# Shaping a minibinder against a Tll0287-like domain

The target is a Tll0287-like domain-containing protein from a Flavobacteriales bacterium, and the starting design is a 65-residue minibinder with three helices.

Target sequence: MRHLFATAALTALLASCTAPEAPFDEAAAIQRGQGIAKATFQQLSTRLQGAMAEGGPPGALGYCSVAALPLVDSLSAVQGVRIKRTSDRLRAPHDAPDADERRRLDQVLAMLAEGAKPIDIPPQALVLGDSIAFYQPILINMPNCLKCHGTPGLEVDSATSAMLARKYPGDKATGYAVGDFRGLWSIRWKR

Starting design: EYSEAFEELFAEFAAKWNEFFEEFDEEGGMDENDLQQFMYEKMRDEFPDADEEDMLDVMAVFFPN

Co-folded model of the target and the binder:
């Protein structure tokens, strides 16, 4: 009797205290990553509206100058979440891809080279060390984006080209068309 | 240098941004690419007399890829 009682009690306690971590759920991670990106964009837009209420909208040349970078970094202060936008064709050097971001960018470029349409490139989430990494494609969605990202001497006028060359001397983010793949949301949180 | 028409459109759209964003969210919208299309359509529907170039310029301010 004493052996059976002790074994049963110990087994129940150990099972309760040592339950394994749940298997990785990619769909749930994608939903969370998309929710974080959406909430981040709304917070950026709210702060942008506040700034514009005080100083008015930026000039036409100003909106090509990725003014949101420092704001995205400050909003990454949500505990355990790192929020970034990256690309294989950088405008701002700050957005340079890390090793796993480069891996996903290369996968996307290979899919495009095989004839995939940019709109059909799926989001991805994966376990990366002790974290979850989430990647969401960013596209050139509107014709007016081409004022900043189109062909120099066509959609990108000479004043804009001169400003971009001055502010971003290594700029690679021109020559796009509507529908093109621009880059990735890159969001990470601790598992 | 912005026209008076652009500045009026910008101010009115900015004032409705949170309302439109809540609609996008309630419809289950998650993707920024879909959000851009949604916001352009809301602006066009809400301000049908606005010039298309002014609408696209407002979009460029809010979505500075």

The binder's first helix lies along the target helix bearing Lys38, Phe41 and Gln42. Its second helix reaches target Trp185 and the stretch from Pro137 to Met142, while its third meets target Tyr63, Asn144 and Lys147. All structures and binding effects here are model predictions, not experimental findings.

Each variant is built on, and compared with, the best design so far, called the working design.

## 1. E32P

For the E32P variant, predicted binding to the target improves greatly. Binder Glu32, at the start of helix 2, rests against target Phe41 and Trp185 and hydrogen-bonds to the latter. Proline gives up Trp185 but fits against target Ala37, Phe41 and Gln136, and neighbouring binder Asp31 gains a hydrogen bond to Gln136.

Proline is often comfortable in a helix's first turn, and its compact ring probably suits this largely nonpolar spot better than a carboxylate does. E32P enters the working design.

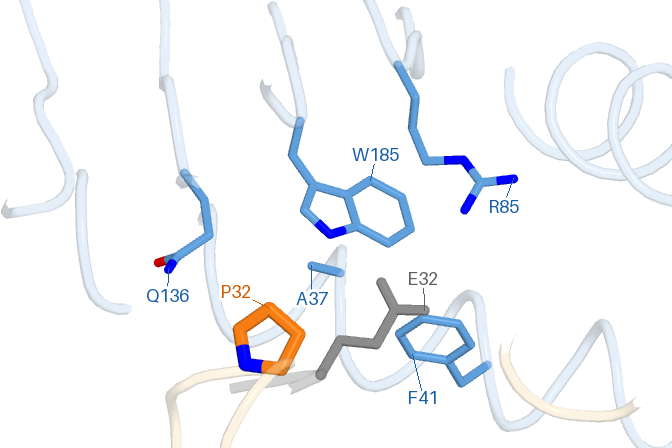
E32P beside target Ala37, Phe41, Gln136 and Trp185, with the old side chain gray, the new one orange and target residues blue. These views use one predicted model apiece and draw its polar contacts as dashes; the text goes by what most predictions agree on, which may be fewer bonds.

## 2. M30Q and A60L

If the binder is edited by M30Q and A60L, it is predicted to bind more strongly. In the loop before helix 2, Met30 touches target Gln31 and Gln34, whereas glutamine keeps only Gln34. On helix 3, Ala60 merely grazes target Asn144, but leucine reaches Tyr63, Asn144 and Cys148.

Filling that space with a larger hydrophobic side chain is a plausible source of the gain, though the paired substitutions cannot be credited separately. Both are carried forward.

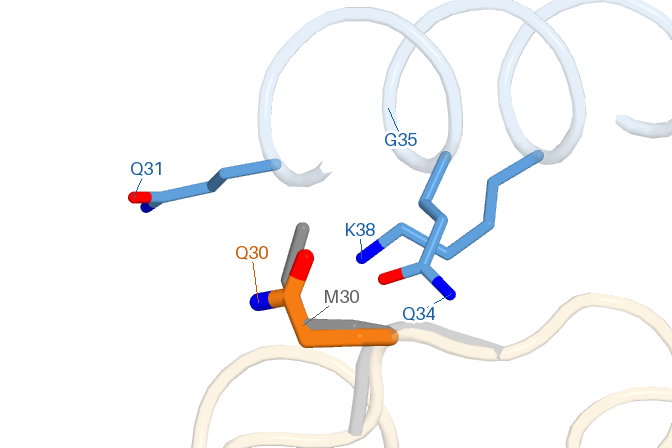
M30Q with target Gln31, Gln34, Gly35 and Lys38.

## 3. N65W

Once N65W is made, the modelled binder holds the target more loosely. The backbone of the binder's last residue, Asn65, hydrogen-bonds to target His149 and Arg182. Tryptophan keeps the His149 bond and spreads over target Arg85, Thr86, Ile138, Arg182 and Gly183, but loses the bond to Arg182.

The added surface may not repay that loss or the cost of accommodating a bulky ring. Asn65 stays.

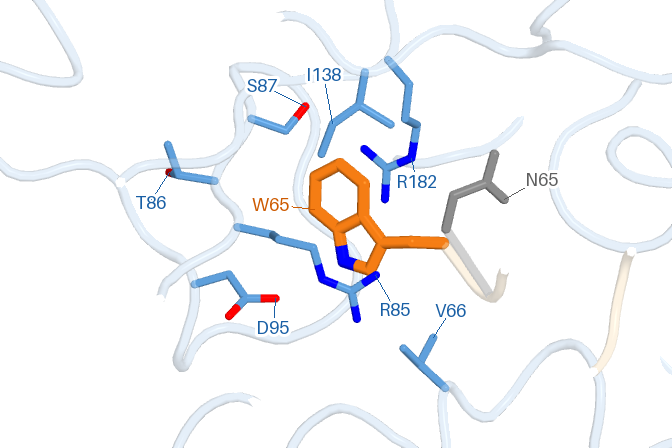
N65W among target residues including Arg85, Thr86, Ile138 and Arg182.

## 4. L35Y and Q37S

After L35Y and Q37S, predicted affinity is much lower. Both sit on binder helix 2. Tyrosine meets target Lys38 and Phe41, just as Leu35 does, and serine loses Gln37's faint touch on target Met142.

Nearby, binder Trp17 loses its hydrogen bond to target Gln42, and binder Pro32 leaves target Ala37. The larger ring may be pushing its neighbours aside, although serine could also weaken the helix. Neither substitution is kept.

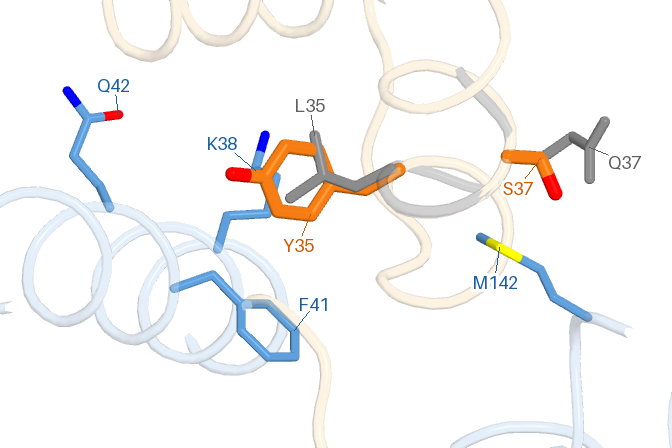
L35Y and Q37S with target Lys38, Phe41, Gln42 and Met142.

## 5. F21L and F24H

With F21L and F24H on helix 1, modelled binding suffers badly. Leucine retains Phe21's contacts with target Lys38 and Gln42. Histidine hydrogen-bonds to Lys38, where Phe24 simply lies against it.

Lysine has a long hydrocarbon stem beneath its charged tip, so a nonpolar neighbour can serve it well. Removing both phenyl rings may loosen the whole patch, since binder Leu35 also loses target Phe41 and binder Pro32 loses Ala37. The working design is unchanged.

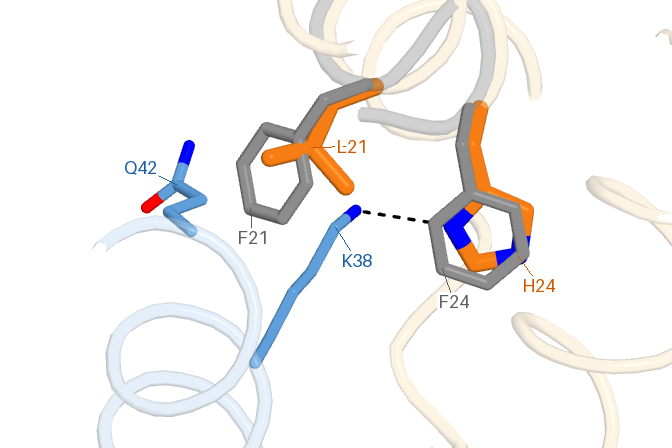
F21L and F24H beside target Lys38 and Gln42.

## 6. L56A and F62Y

When it comes to L56A and F62Y on helix 3, predicted binding gets much worse. Binder Leu56 covers target Met142 and Asn144, while alanine only brushes Asn144 and Lys147. Tyrosine keeps Phe62's contacts with target Ser45 and Leu48.

Uncovering Met142 could be costly, and so could bringing a hydroxyl into a partly hydrophobic site without an evident partner. This pairing cannot distinguish the two, and both are dropped.

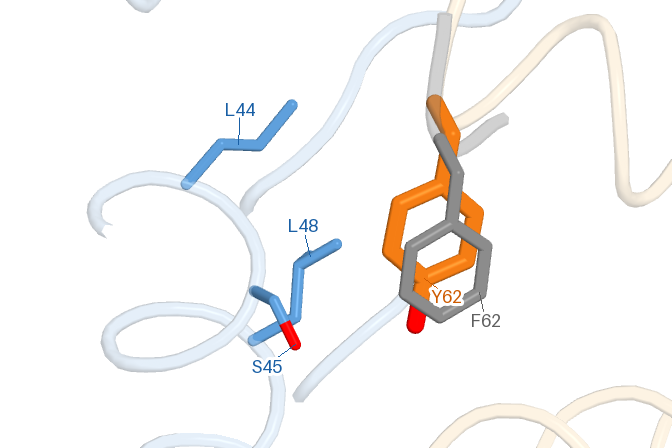
F62Y with target Leu44, Ser45 and Leu48.

## 7. F6Y and L35Q

For the F6Y and L35Q variant, binding probably deteriorates. On helix 1, tyrosine sits against target Pro57 as Phe6 does. Glutamine likewise retains Leu35's partners, target Lys38 and Phe41, although binder Trp17 loses its bond to target Gln42.

The contacts alone explain little. Both substitutions add polarity against nonpolar surfaces, which may carry a cost for stripping away water. Neither is retained.

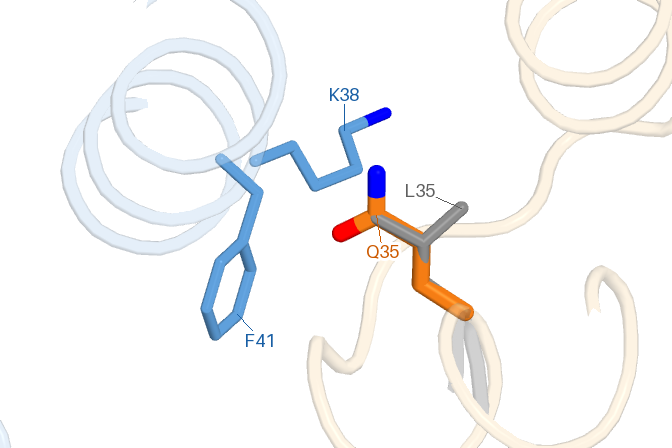
L35Q next to target Lys38 and Phe41.

## 8. F24I and P32I

If the binder receives F24I and P32I, it is expected to bind far less strongly. Ile24 makes no lasting target contact, abandoning Phe24's place against target Lys38. Ile32 touches target Ala37, Lys38 and Phe41 but lacks proline's contact with Gln136.

The backbone of binder Gly29 also loses its hydrogen bond to Lys38. This suggests that the loop and its flanking helices need particular shapes as well as hydrophobicity. Phe24 and Pro32 remain.

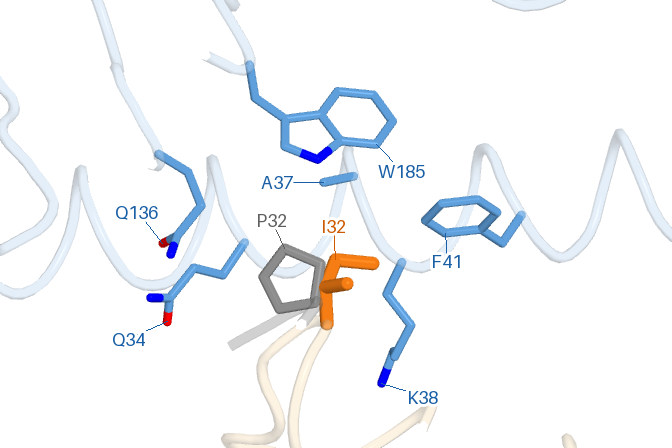
P32I among target residues including Ala37, Lys38, Phe41 and Gln136.

## 9. L35I

Once L35I is introduced, the binder is predicted to bind more loosely. Isoleucine has leucine's size and touches the same target residues, Lys38 and Phe41. Elsewhere, hydrogen bonds disappear between binder Gln36 and target Asn141, and between binder Glu53 and target Asn144.

Isoleucine branches closer to the backbone, which may shift how helix 2 seats. Alongside the tyrosine and glutamine variants, this single substitution suggests a site fitted closely to leucine, which stays.

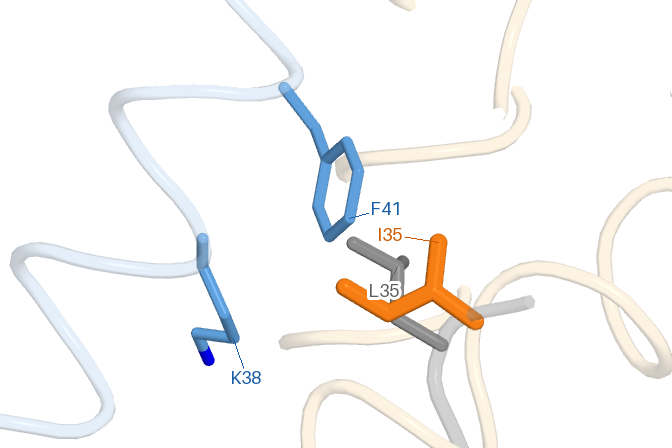
L35I beside target Lys38 and Phe41.

## 10. W17A and V61I

After W17A and V61I, computed affinity is higher. On helix 1, Trp17 contacts target Phe41, Gln42 and Ser45 and hydrogen-bonds to Gln42, whereas alanine hardly reaches Ser45. However, binder Phe21 now settles against Phe41 and Ser45, leaving Lys38. On helix 3, isoleucine keeps Val61's contacts with target Leu48 and Pro58 and adds Tyr63.

A large interface residue can thus be dispensable, perhaps because a neighbour takes its place. Either that rearrangement or the fuller packing at position 61 could supply the gain. Both substitutions join the working design.

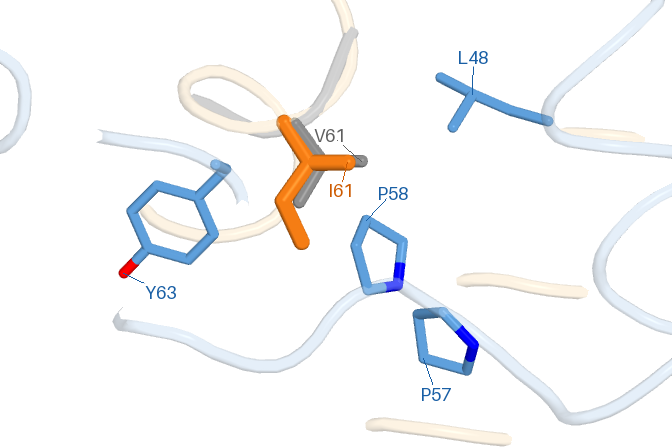
V61I with target Leu48, Pro57, Pro58 and Tyr63.

## 11. F24L and E53D

With F24L and E53D, predicted binding is essentially unaffected. Leucine has only a marginal hold on target Lys38 compared with Phe24. On helix 3, the shorter aspartate loses Glu53's salt bridge to target Lys147 but hydrogen-bonds to Asn144 through both side chain and backbone.

New bonds, including one from binder Asn18 to target Thr46, may offset the losses. With no clear gain, the working design stands.

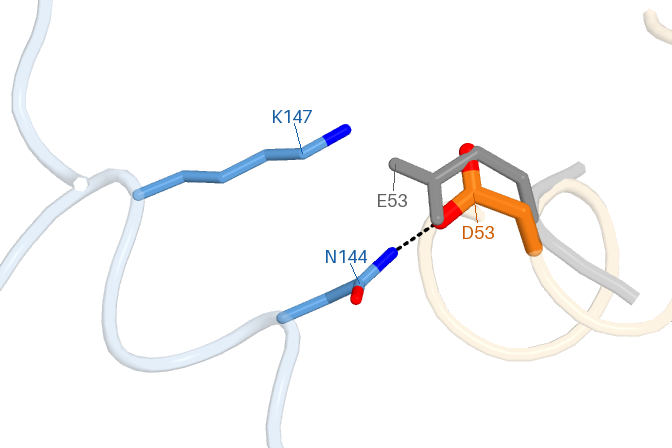
E53D near target Asn144 and Lys147.

## 12. F21M and D25E

As for F21M and D25E on helix 1, modelled binding stays about where it was. Methionine keeps Phe21's contacts with target Phe41 and Gln42, though not Ser45. Glutamate preserves Asp25's salt bridge to target Lys38 and also lies against that residue.

Each substitution conserves the basic chemistry, hydrophobic or acidic, which probably explains the tolerance. Neither is carried forward.

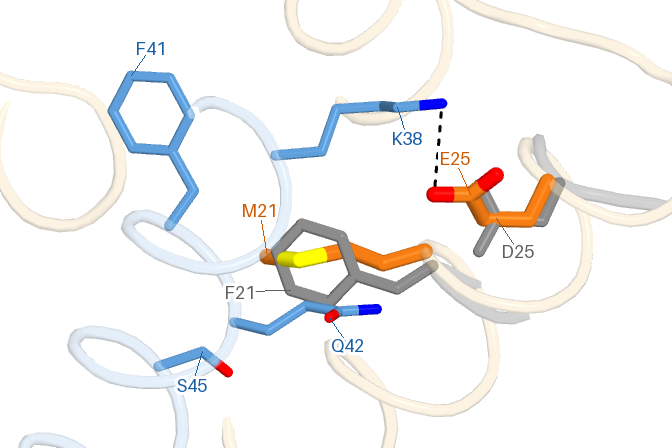
F21M and D25E with target Lys38, Phe41, Gln42 and Ser45.

## 13. N33E and P64Q

For the N33E and P64Q variant, predicted binding deteriorates sharply. The model cannot place this binder reliably, so its new contacts are unknown.

In the working design, Asn33 on helix 2 hydrogen-bonds to the target backbone at Pro137 and Leu139, and to Asn141. In the binder's tail, Pro64 touches target Leu44 and makes a backbone bond to Arg85. Glutamate lacks asparagine's side-chain hydrogen-bond donor, and glutamine frees a backbone that proline restrains. Either could undo the fit, and both are discarded.

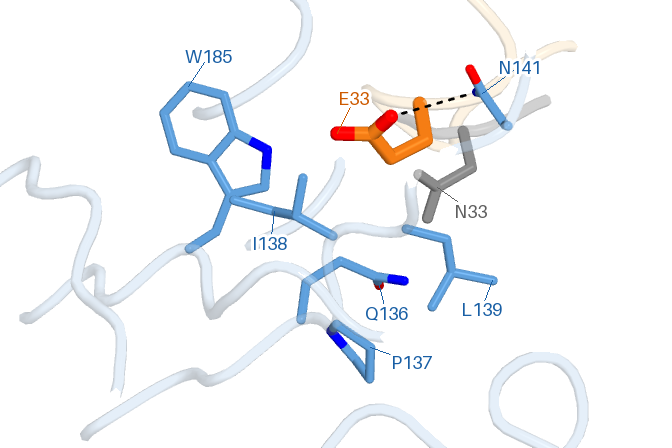
N33E with target residues including Pro137, Leu139 and Asn141.

## 14. N33Q and D57E

If the binder is edited by N33Q and D57E, it should bind less strongly, according to the model. Glutamine still touches target Leu139 but loses all of Asn33's hydrogen bonds to the target. On helix 3, glutamate keeps Asp57's salt bridge to target Lys147 while trading a bond to Asn144 for one to Tyr63.

Backbone partners have little freedom to move, so an amide one carbon farther out may simply miss them. That is the likelier cause, though it is not isolated here. Asn33 and Asp57 stay.

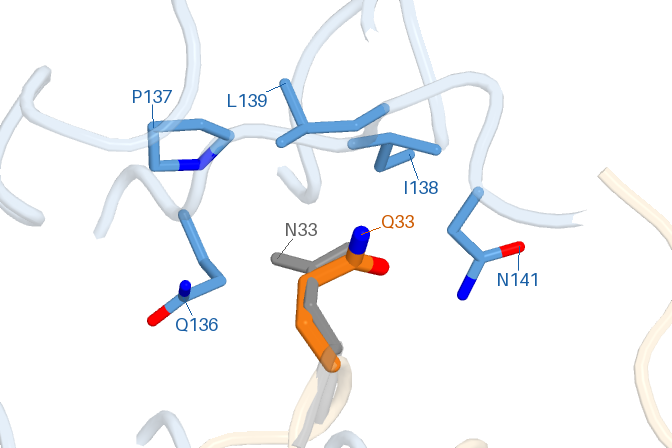
N33Q beside target Gln136, Pro137, Ile138, Leu139 and Asn141.

## 15. F24Q

Once F24Q is made, predicted binding is weaker. Glutamine replaces Phe24's packing against target Lys38 with a hydrogen bond. Meanwhile, binder Gly29 loses its backbone bond to Lys38, and binder Pro32 leaves target Ala37.

Those same losses accompany leucine at position 24 in a variant with unchanged predicted binding, so they are unlikely to be the whole explanation. Nonpolar cover for the lysine's stem may be worth more than another bond to its tip. Phe24 is kept.

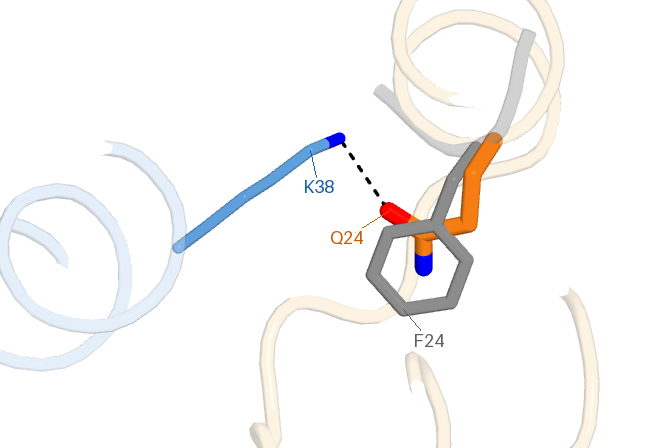
F24Q next to target Lys38.

## What this target asks of a binder

The best design overall is variant 10, carrying W17A, M30Q, E32P, A60L and V61I. Its interface is modelled with confidence, and it is predicted to bind far better than the starting design.

Final design: EYSEAFEELFAEFAAKANEFFEEFDEEGGQDPNDLQQFMYEKMRDEFPDADEEDMLDVMLIFFPN

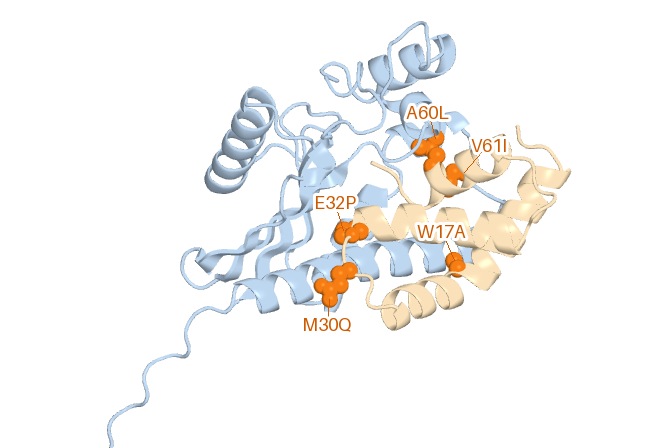
The final complex, with the target pale blue, the binder pale orange and side chains that differ from the start as orange spheres.

Along the target helix bearing Ala37, Lys38 and Phe41, the predictions favor closely fitted nonpolar side chains: proline at binder position 32, leucine at 35, and phenylalanine at 21 and 24. Met21 and Leu24 are each tolerated in a paired variant, and tryptophan at 17 is not required. An acid at binder position 25 pairs with the charge of Lys38.

Against the target backbone at Pro137 and Leu139, they favor the short amide of binder Asn33. On helix 3, they favor substantial hydrophobic side chains, with Leu56 over target Met142, Leu60 and Ile61 around target Tyr63, and Phe62 against target Leu48. Acids at binder positions 53 and 57 engage target Asn144 and Lys147. Most of these preferences rest on paired substitutions and are correspondingly less certain.

The predictions argue against polar residues at binder position 24, reshaping Leu35, lengthening or charging Asn33, and putting tryptophan at 65. On this target, an extra contact or hydrogen bond appears to count for less than a side chain that fits its site.